Mutations in an antibody Fv directed at RNA-free ribonuclease P

The target was RNA-free ribonuclease P from Hyperthermus butylicus.

Target sequence: MAEARLQRLLRVYVLDTSALTDTRLRSLLGSGSLDEAVRRFAELIASVRIAYGVEVYMPPTVYEEARRFLLSNGVTVQSFEALAAWITIKPPTRHEIRIPASIVRDYVEEVRARLARGLRVAEEHVRRAFEAGGLYAAETASREARREKLGAIIRGLRERYREATRHGMLDSVEDLDAVLLALEVRGVLVSNDEGVRRFAEALGVISIDPPKFISVLQGLLRHSKTGGVAREEAHSTS

Starting antibody Fv: VH: EVQLLESGGGLVQPGGSLRLSCAASGFTFSDYAMSWVRQAPGKGLEWVSAISGSGGYTYYADSVKGRFTISRDNSKNTLYLQMNSLRAEDTAVYYCARGRYDSLEYYFDYWGQGTLVTVSS VL: NFMLTQPHSVSESPGKTVTISCTRSSGDIADNYVQWYQQRPGSSPTTVIYEDDQRPSGVPDRFSGSIDSSSNSASLTISGLKTEDEADYYCQSYDYSNLVVFGGGTKLTVL

Predicted complex (target, then binder):
Amino acid sequence: MAEARLQRLLRVYVLDTSALTDTRLRSLLGSGSLDEAVRRFAELIASVRIAYGVEVYMPPTVYEEARRFLLSNGVTVQSFEALAAWITIKPPTRHEIRIPASIVRDYVEEVRARLARGLRVAEEHVRRAFEAGGLYAAETASREARREKLGAIIRGLRERYREATRHGMLDSVEDLDAVLLALEVRGVLVSNDEGVRRFAEALGVISIDPPKFISVLQGLLRHSKTGGVAREEAHSTS
Amino acid sequence: EVQLLESGGGLVQPGGSLRLSCAASGFTFSDYAMSWVRQAPGKGLEWVSAISGSGGYTYYADSVKGRFTISRDNSKNTLYLQMNSLRAEDTAVYYCARGRYDSLEYYFDYWGQGTLVTVSS
Amino acid sequence: NFMLTQPHSVSESPGKTVTISCTRSSGDIADNYVQWYQQRPGSSPTTVIYEDDQRPSGVPDRFSGSIDSSSNSASLTISGLKTEDEADYYCQSYDYSNLVVFGGGTKLTVL
Repeated sequence: MAEARLQRLLRVYVLDTSALTDTRLRSLLGSGSLDEAVRRFAELIASVRIAYGVEVYMPPTVYEEARRFLLSNGVTVQSFEALAAWITIKPPTRHEIRIPASIVRDYVEEVRARLARGLRVAEEHVRRAFEAGGLYAAETASREARREKLGAIIRGLRERYREATRHGMLDSVEDLDAVLLALEVRGVLVSNDEGVRRFAEALGVISIDPPKFISVLQGLLRHSKTGGVAREEAHSTS
Repeated sequence: EVQLLESGGGLVQPGGSLRLSCAASGFTFSDYAMSWVRQAPGKGLEWVSAISGSGGYTYYADSVKGRFTISRDNSKNTLYLQMNSLRAEDTAVYYCARGRYDSLEYYFDYWGQGTLVTVSS
Repeated sequence: NFMLTQPHSVSESPGKTVTISCTRSSGDIADNYVQWYQQRPGSSPTTVIYEDDQRPSGVPDRFSGSIDSSSNSASLTISGLKTEDEADYYCQSYDYSNLVVFGGGTKLTVL
């Protein structure tokens, strides 16, 4: 029982969007471009699928989000489709999935706290804008100087608001779908998003970051047995 | 009636470890965020750590990050504080305090009696 | 990080009114709620004011809280002083990073 469950956890993975957009993927796959990294990622997934039956899943919502991002950043349609061919696109069966009420309550409490933080950030920046407006009304500041000051206040508001309300939080239906799918298929969630991973782990879903995922898949291929002759893994100091 | 009862305080040497417990009764424990607040002898109050109702979210004062771990067992209505790498400045009475759901509005409507931790060679 | 500064001690006669100040070192006192706690010798703290000026059930209306933005301070006012009001009083606030800070405390003596 425990060994069989462990074996499934090593063979079933669910990707969120961050698994495909992690900036470390190019270096981890030895690639000079994102397009090349996506092709090498496709080859890696295909190889472990063929050799070990490793299954990689993605919800349709994550698929569409990842597709838009990658195509916008220089990945060719051909490279993306080569990757997608080895990924199972499956929606979570949302109506049949059960989540403990206490986890939902904690999530609601976090949302309330983050909304309150965001309101306080907005109030602080309203005060800053009011004070700045009073200063420029009393002085002969140029139109360009007033516009630059307002722009700085708005940029500060946007940055601090995002940090207060969204950073490190599960805040999209795409991220939720990835967690729900991982729960449904009893797979390992692959994500570098702290809020997504925290929510998944609260539900008992094991999660790893994309560099670890790459390492695990590469490790599986090093143990591949070819031509009926097992190759021993070479030990290295680096 | 709401009751909070701390235990597990005592004398420990610098670098040592100690685990505090807080037994809760008279309310639905899992509905409330909980905090530890300490008071060094003859000194004022200092907030130490907080935990959400489910235990999923934890918060720490900078002075204790990396050394202390807050946890809870909702099936036993018990709050915990694991204190490692203790220092002389950790010497204090440690209070268990009941907070609100909203972690941004920390006010503590019920306090335990406190348990004394002494860190001395 | 910010600090909350309180006078070390205040004293006043029974029946009179005392005000305990709590000054915030950085950031605006009005931006974050201020709480006040009473601690009698040998006892745990109890809340006497929360959210700047609200009294918990059971706290006499002679306890009141206020905010003064011009001095960047909060105040606890106790009117009709009684000998049982003799205690240490702490203000407490926070900032948007969830940092909880207590004032240094004020010993109230009722002479």

All structures and effects on binding were computed, not measured.

The first trial made L:D28S and L:D31S in CDR-L1 (H: and L: mark the sequentially numbered heavy and light chains; target residues have no prefix). Predicted binding was unchanged and remained poor. Neither design could be placed reliably on the target, so the loss of these negative charges could not be interpreted structurally, and the starting design was retained.

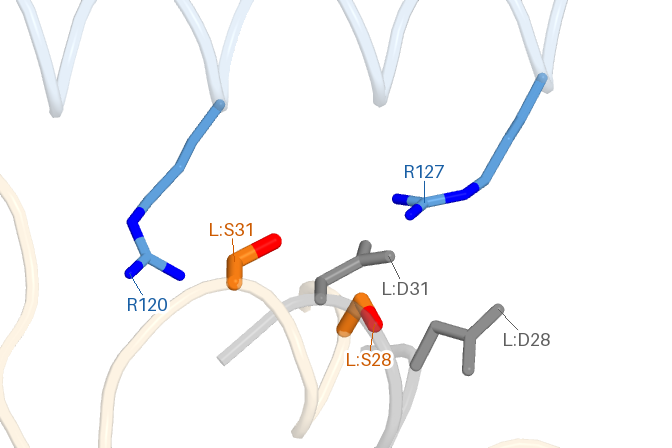
L:D28S and L:D31S, with old side chains in gray, new ones in orange, and target Arg120 and Arg127 in blue. Throughout, dashed lines are the polar contacts of just the one model drawn; the discussion ignores those that don't recur across predictions.

The second trial combined H:S52K, H:T58K, L:D53N and L:N98D. Predicted binding improved, and this became the best design so far. A defined pose emerged, in which H:Lys52 of CDR-H2 lay against the acidic Asp106 and Glu110 and hydrogen-bonded to the Asp106 backbone. In CDR-L3, L:Asp98 formed salt bridges with Arg114 and Arg117, despite the like charge of Glu110 nearby. H:Lys58 only grazed Arg198, and L:Asn53 made no lasting contact. Complementary charges probably helped to settle the pose, although no mutation was tested alone.

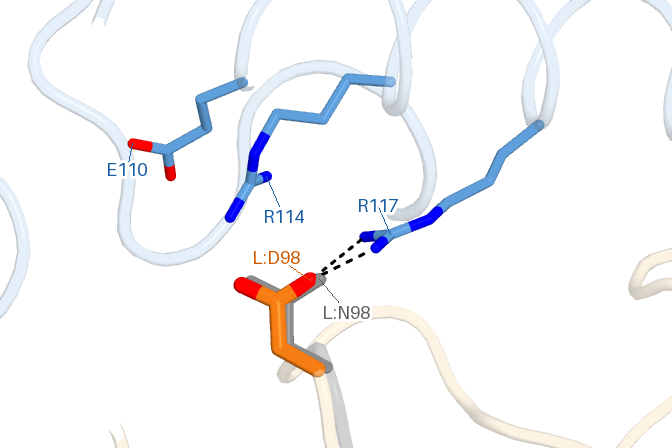
L:N98D with target Glu110, Arg114 and Arg117, the old binder superimposed on the new pose.

The third trial added H:Y57F, H:S103V and L:G27K. The set was predicted to be strongly beneficial and was carried forward. H:Tyr57 had rested against Asp106, Arg198, Phe199 and Ala202; phenylalanine kept these neighbors and also reached Ile103, suggesting that the partly nonpolar patch suited a ring without a hydroxyl. In CDR-H3, H:Val103 packed against Ala113, whereas the serine had merely brushed Glu109. L:Lys27 formed a salt bridge with Glu163 where glycine had made no stable contact. Elsewhere, H:Ser54 met Ile103 and H:Lys58 gained a backbone hydrogen bond to Arg198. Any of the three mutations could have contributed.

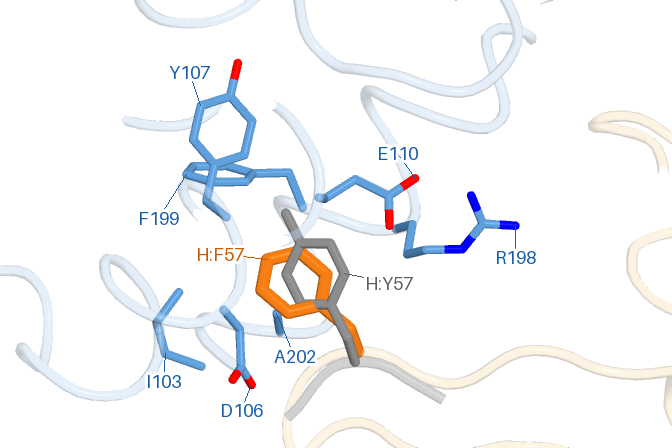
H:Y57F among target Ile103, Asp106, Tyr107, Glu110, Arg198, Phe199 and Ala202.

In the fourth trial, H:L104R in CDR-H3 was predicted to be neutral and was not kept. The leucine had no persistent partner, whereas arginine lay against Ala113 and hydrogen-bonded to its backbone. H:Tyr101 also engaged Arg105, and H:Tyr106 engaged Arg117. These gains may have been offset by the loss of the H:Val103 packing and the H:Lys58 hydrogen bond.

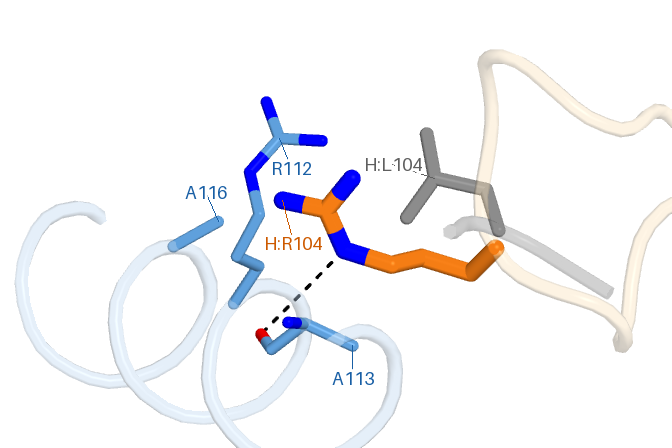
H:L104R with target Arg112, Ala113 and Ala116.

The fifth trial made H:D102G, H:L104P and H:E105D in the same loop, leaving predicted binding essentially unchanged. H:Glu105 had been close to the like-charged Glu110, while the shorter aspartate packed against Arg117 and formed a salt bridge with it. The glycine and proline only skimmed Glu109 and Glu110, respectively. Although the charge pairing looked more favorable, H:Val103 left Ala113 and L:Asp28 approached the acidic Glu124, possibly canceling the benefit. The mutations were set aside.

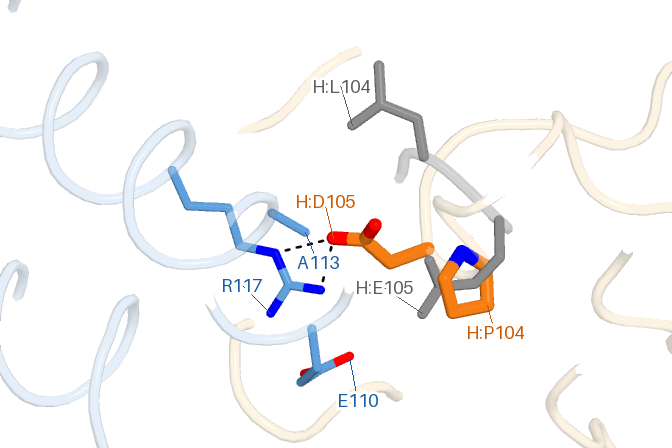
H:E105D and H:L104P with target Glu110, Ala113 and Arg117, the old binder superimposed on the new pose.

H:R100S, H:L104R and H:E105D made up the sixth trial, which was predicted to be neutral and was not carried forward. Positions H:100 and H:104 had no stable contact before or after, and H:Asp105 stayed near Glu110, so shortening the acid did not by itself separate the like charges. A salt bridge appeared between L:Asp31 and Arg128, while the H:Val103 packing and H:Lys58 hydrogen bond disappeared.

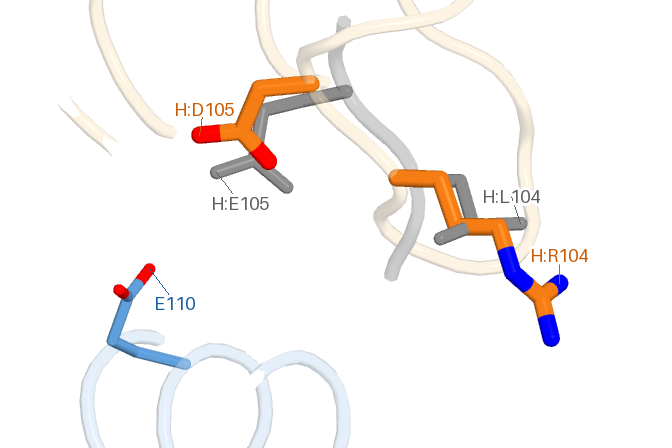
H:E105D and H:L104R with target Glu110.

The seventh trial joined H:L104R and H:E105D to the reversion L:K27G. Predicted binding was about the same, and the best design so far stood. H:Arg104 lay against Ala116, H:Asp105 had no steady partner, and the glycine gave up the salt bridge to Glu163. New hydrogen bonds from H:Tyr106 to Arg117 and from L:Tyr94 to Arg120 may have compensated. In this setting, at least, L:Lys27 was dispensable.

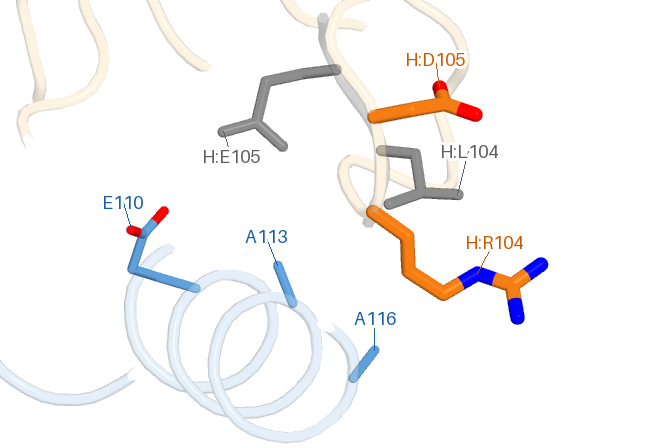
H:L104R and H:E105D with target Glu110, Ala113 and Ala116.

For H:G99H with H:E105D, the eighth trial, the predicted effect was neutral. Neither glycine nor histidine at H:99 engaged the target, and H:Asp105 moved away from Glu110 but made only glancing contact with Arg117. A new backbone hydrogen bond between H:Leu104 and Arg117 brought no evident advantage, and the pair was not retained.

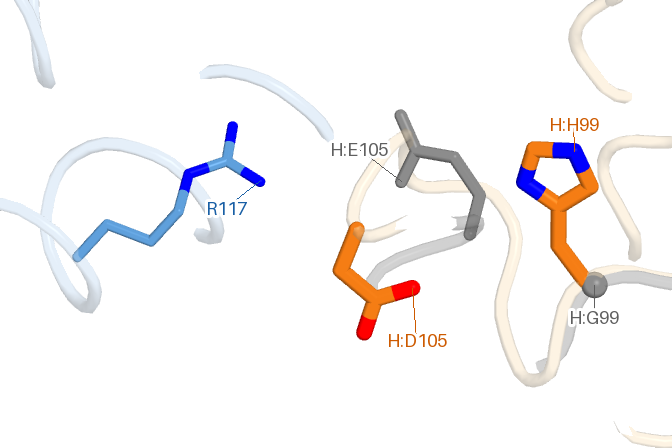
H:E105D and H:G99H with target Arg117, the old binder superimposed on the new pose.

The ninth trial brought together H:G99H, H:R100S, H:D102G, H:L104P and H:E105D. This combination was predicted to be beneficial and became the best design so far. H:Pro104 packed against Ala116, where leucine had found no partner, and H:Asp105 lay along Arg117 in a salt bridge, replacing the approach of glutamate to Glu110. H:Val103 lost its contact with Ala113. The same salt bridge had appeared without benefit in the fifth trial, which lacked only H:G99H and H:R100S. Since those two residues, like H:Gly102, made no lasting target contact, they may have acted through the shape of the loop, together with the flexible glycine and rigid proline.

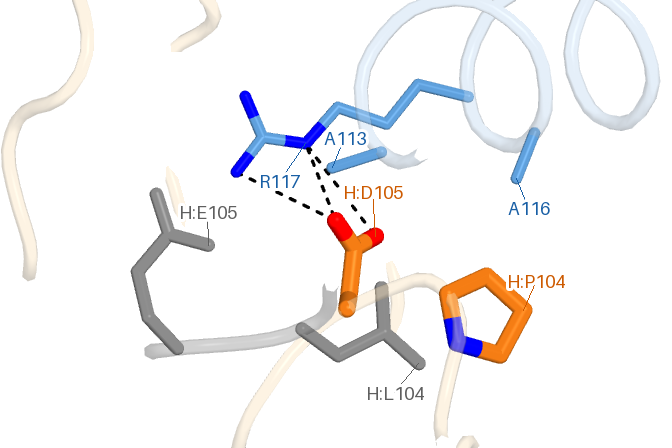
H:E105D and H:L104P with target Ala113, Ala116 and Arg117, the old binder superimposed on the new pose.

With H:H99D, H:Y101E and H:P104R, in the tenth trial, predicted binding was reduced, and the mutations were dropped. Arginine exchanged the proline's packing against Ala116 for a salt bridge with Glu110, but brought its positive charge close to Arg117. H:Asp105 switched from Arg117 to Arg120, and H:Lys52 no longer packed against Glu110. Neither new acid engaged the target, whereas H:Tyr101 had lightly touched Arg105 and Glu109. Charge repulsion or an altered loop shape could have been responsible.

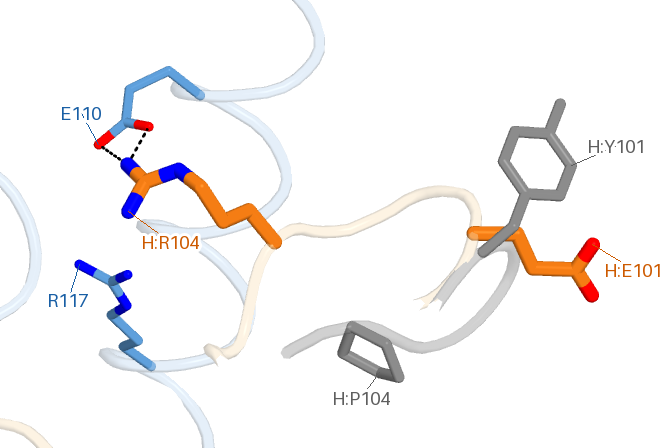
H:P104R and H:Y101E with target Glu110 and Arg117, the old binder superimposed on the new pose.

The eleventh trial tested H:Y101E and H:P104R with H:S30D in CDR-H1. The set was predicted to be neutral and was not adopted. H:Ser30 had brushed Arg105, but neither H:Asp30 nor H:Glu101 found a partner. H:Arg104 rested against Ala113 and Ala116. H:Asp105 again lost Arg117, this time without a net penalty, so that loss alone seemed insufficient to explain the tenth trial.

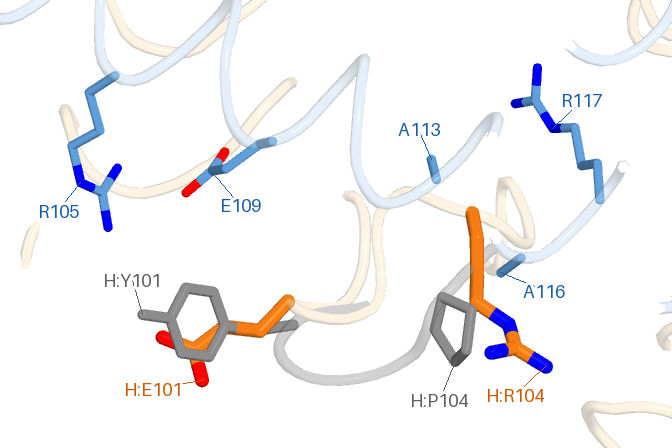
H:P104R and H:Y101E with target Arg105, Glu109, Ala113, Ala116 and Arg117.

In the twelfth trial, H:Y101E, H:P104R and L:K27G left predicted binding about unchanged, and none was kept. All three new residues lacked stable contacts, so the Ala116 packing and Glu163 salt bridge were gone. Removing L:Lys27 also took a positive charge away from Arg160, perhaps a partial compensation. The two heavy-chain mutations had now been tolerated twice with H:His99 in place, which cast suspicion on H:H99D in the tenth trial without isolating it.

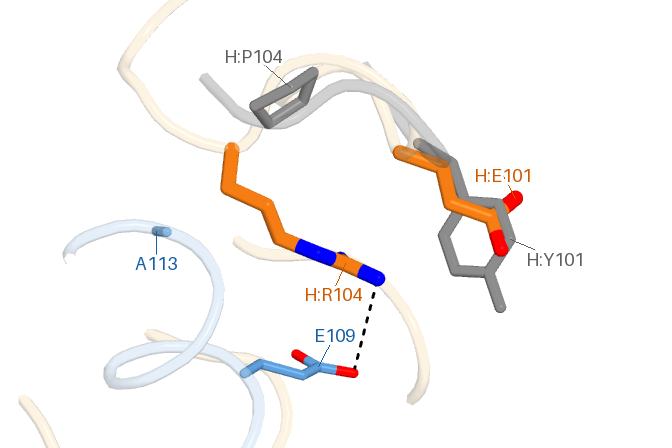
H:P104R and H:Y101E with target Glu109 and Ala113, the old binder superimposed on the new pose.

The thirteenth trial, L:V100W in CDR-L3, was predicted to be neutral, and valine was retained. Neither side chain made steady contact with the target. The larger ring may have shifted CDR-H3 indirectly, since H:Val103 gained packing against Arg112 and Ala113 while H:Asp105 parted from Arg117.

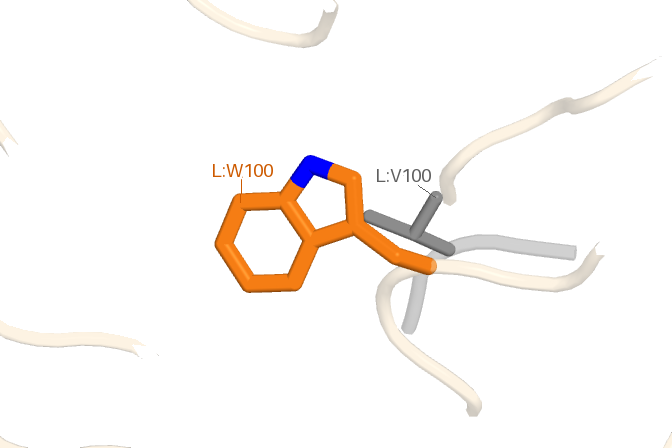
L:V100W, with no target residue near enough to be drawn.

The fourteenth trial reversed a charge in CDR-H2 with H:K58E. This mutation was predicted to be deleterious, and lysine stayed. The backbone hydrogen bond to Arg198 survived, so the direct contact did not explain the result. Farther away, contacts around Arg117 and Arg120 rearranged, including loss of the salt bridge between L:Asp52 and Arg120. A longer-range electrostatic effect or a shift of the pose was plausible.

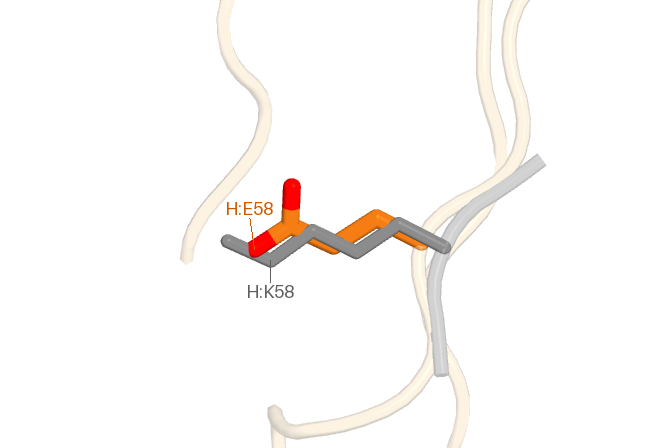
H:K58E, with no target residue near enough to be drawn.

The best design overall came from the ninth trial and carried the mutations of the second, third and ninth trials. Its predicted binding was greatly improved over the start, although its modelled interface was only moderately certain.

Final design: VH: EVQLLESGGGLVQPGGSLRLSCAASGFTFSDYAMSWVRQAPGKGLEWVSAIKGSGGFKYYADSVKGRFTISRDNSKNTLYLQMNSLRAEDTAVYYCARHSYGVPDYYFDYWGQGTLVTVSS VL: NFMLTQPHSVSESPGKTVTISCTRSSKDIADNYVQWYQQRPGSSPTTVIYEDNQRPSGVPDRFSGSIDSSSNSASLTISGLKTEDEADYYCQSYDYSDLVVFGGGTKLTVL

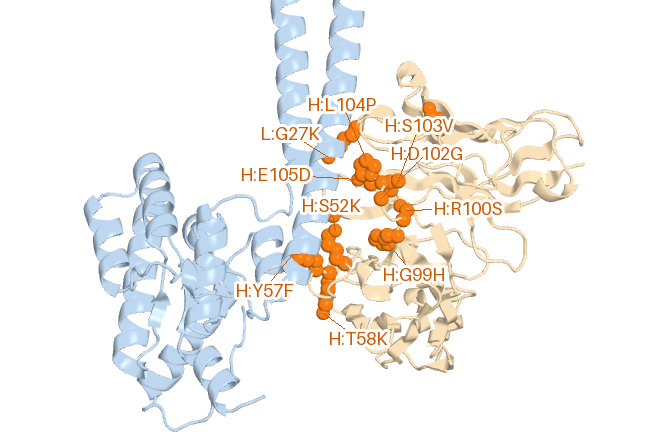
The final complex, with the target in pale blue, the binder in pale orange, and side chains that differ from the start as orange spheres.

The predictions favored a binder that matched the charges along the target's helices and covered the patch around Ile103, Phe199 and Ala202 with an aromatic ring, here phenylalanine at H:57. Lysines at H:52, H:65 and L:27 paired with Glu110, Glu194 and Glu163, though the last pairing was dispensable. Aspartates met the many arginines: L:Asp98 at Arg114 and Arg117, L:Asp52 at Arg120, L:Asp28 at Arg128, L:Asp31 at Arg160 and H:Asp31 at Arg105. In CDR-H3, proline at H:104 and aspartate at H:105 were favored only in combination with H:His99, H:Ser100 and H:Gly102. The changes to avoid were glutamate at H:58 and the combination of acids at H:99 and H:101 with arginine at H:104. No variant with that arginine improved predicted binding, even when it made new contacts.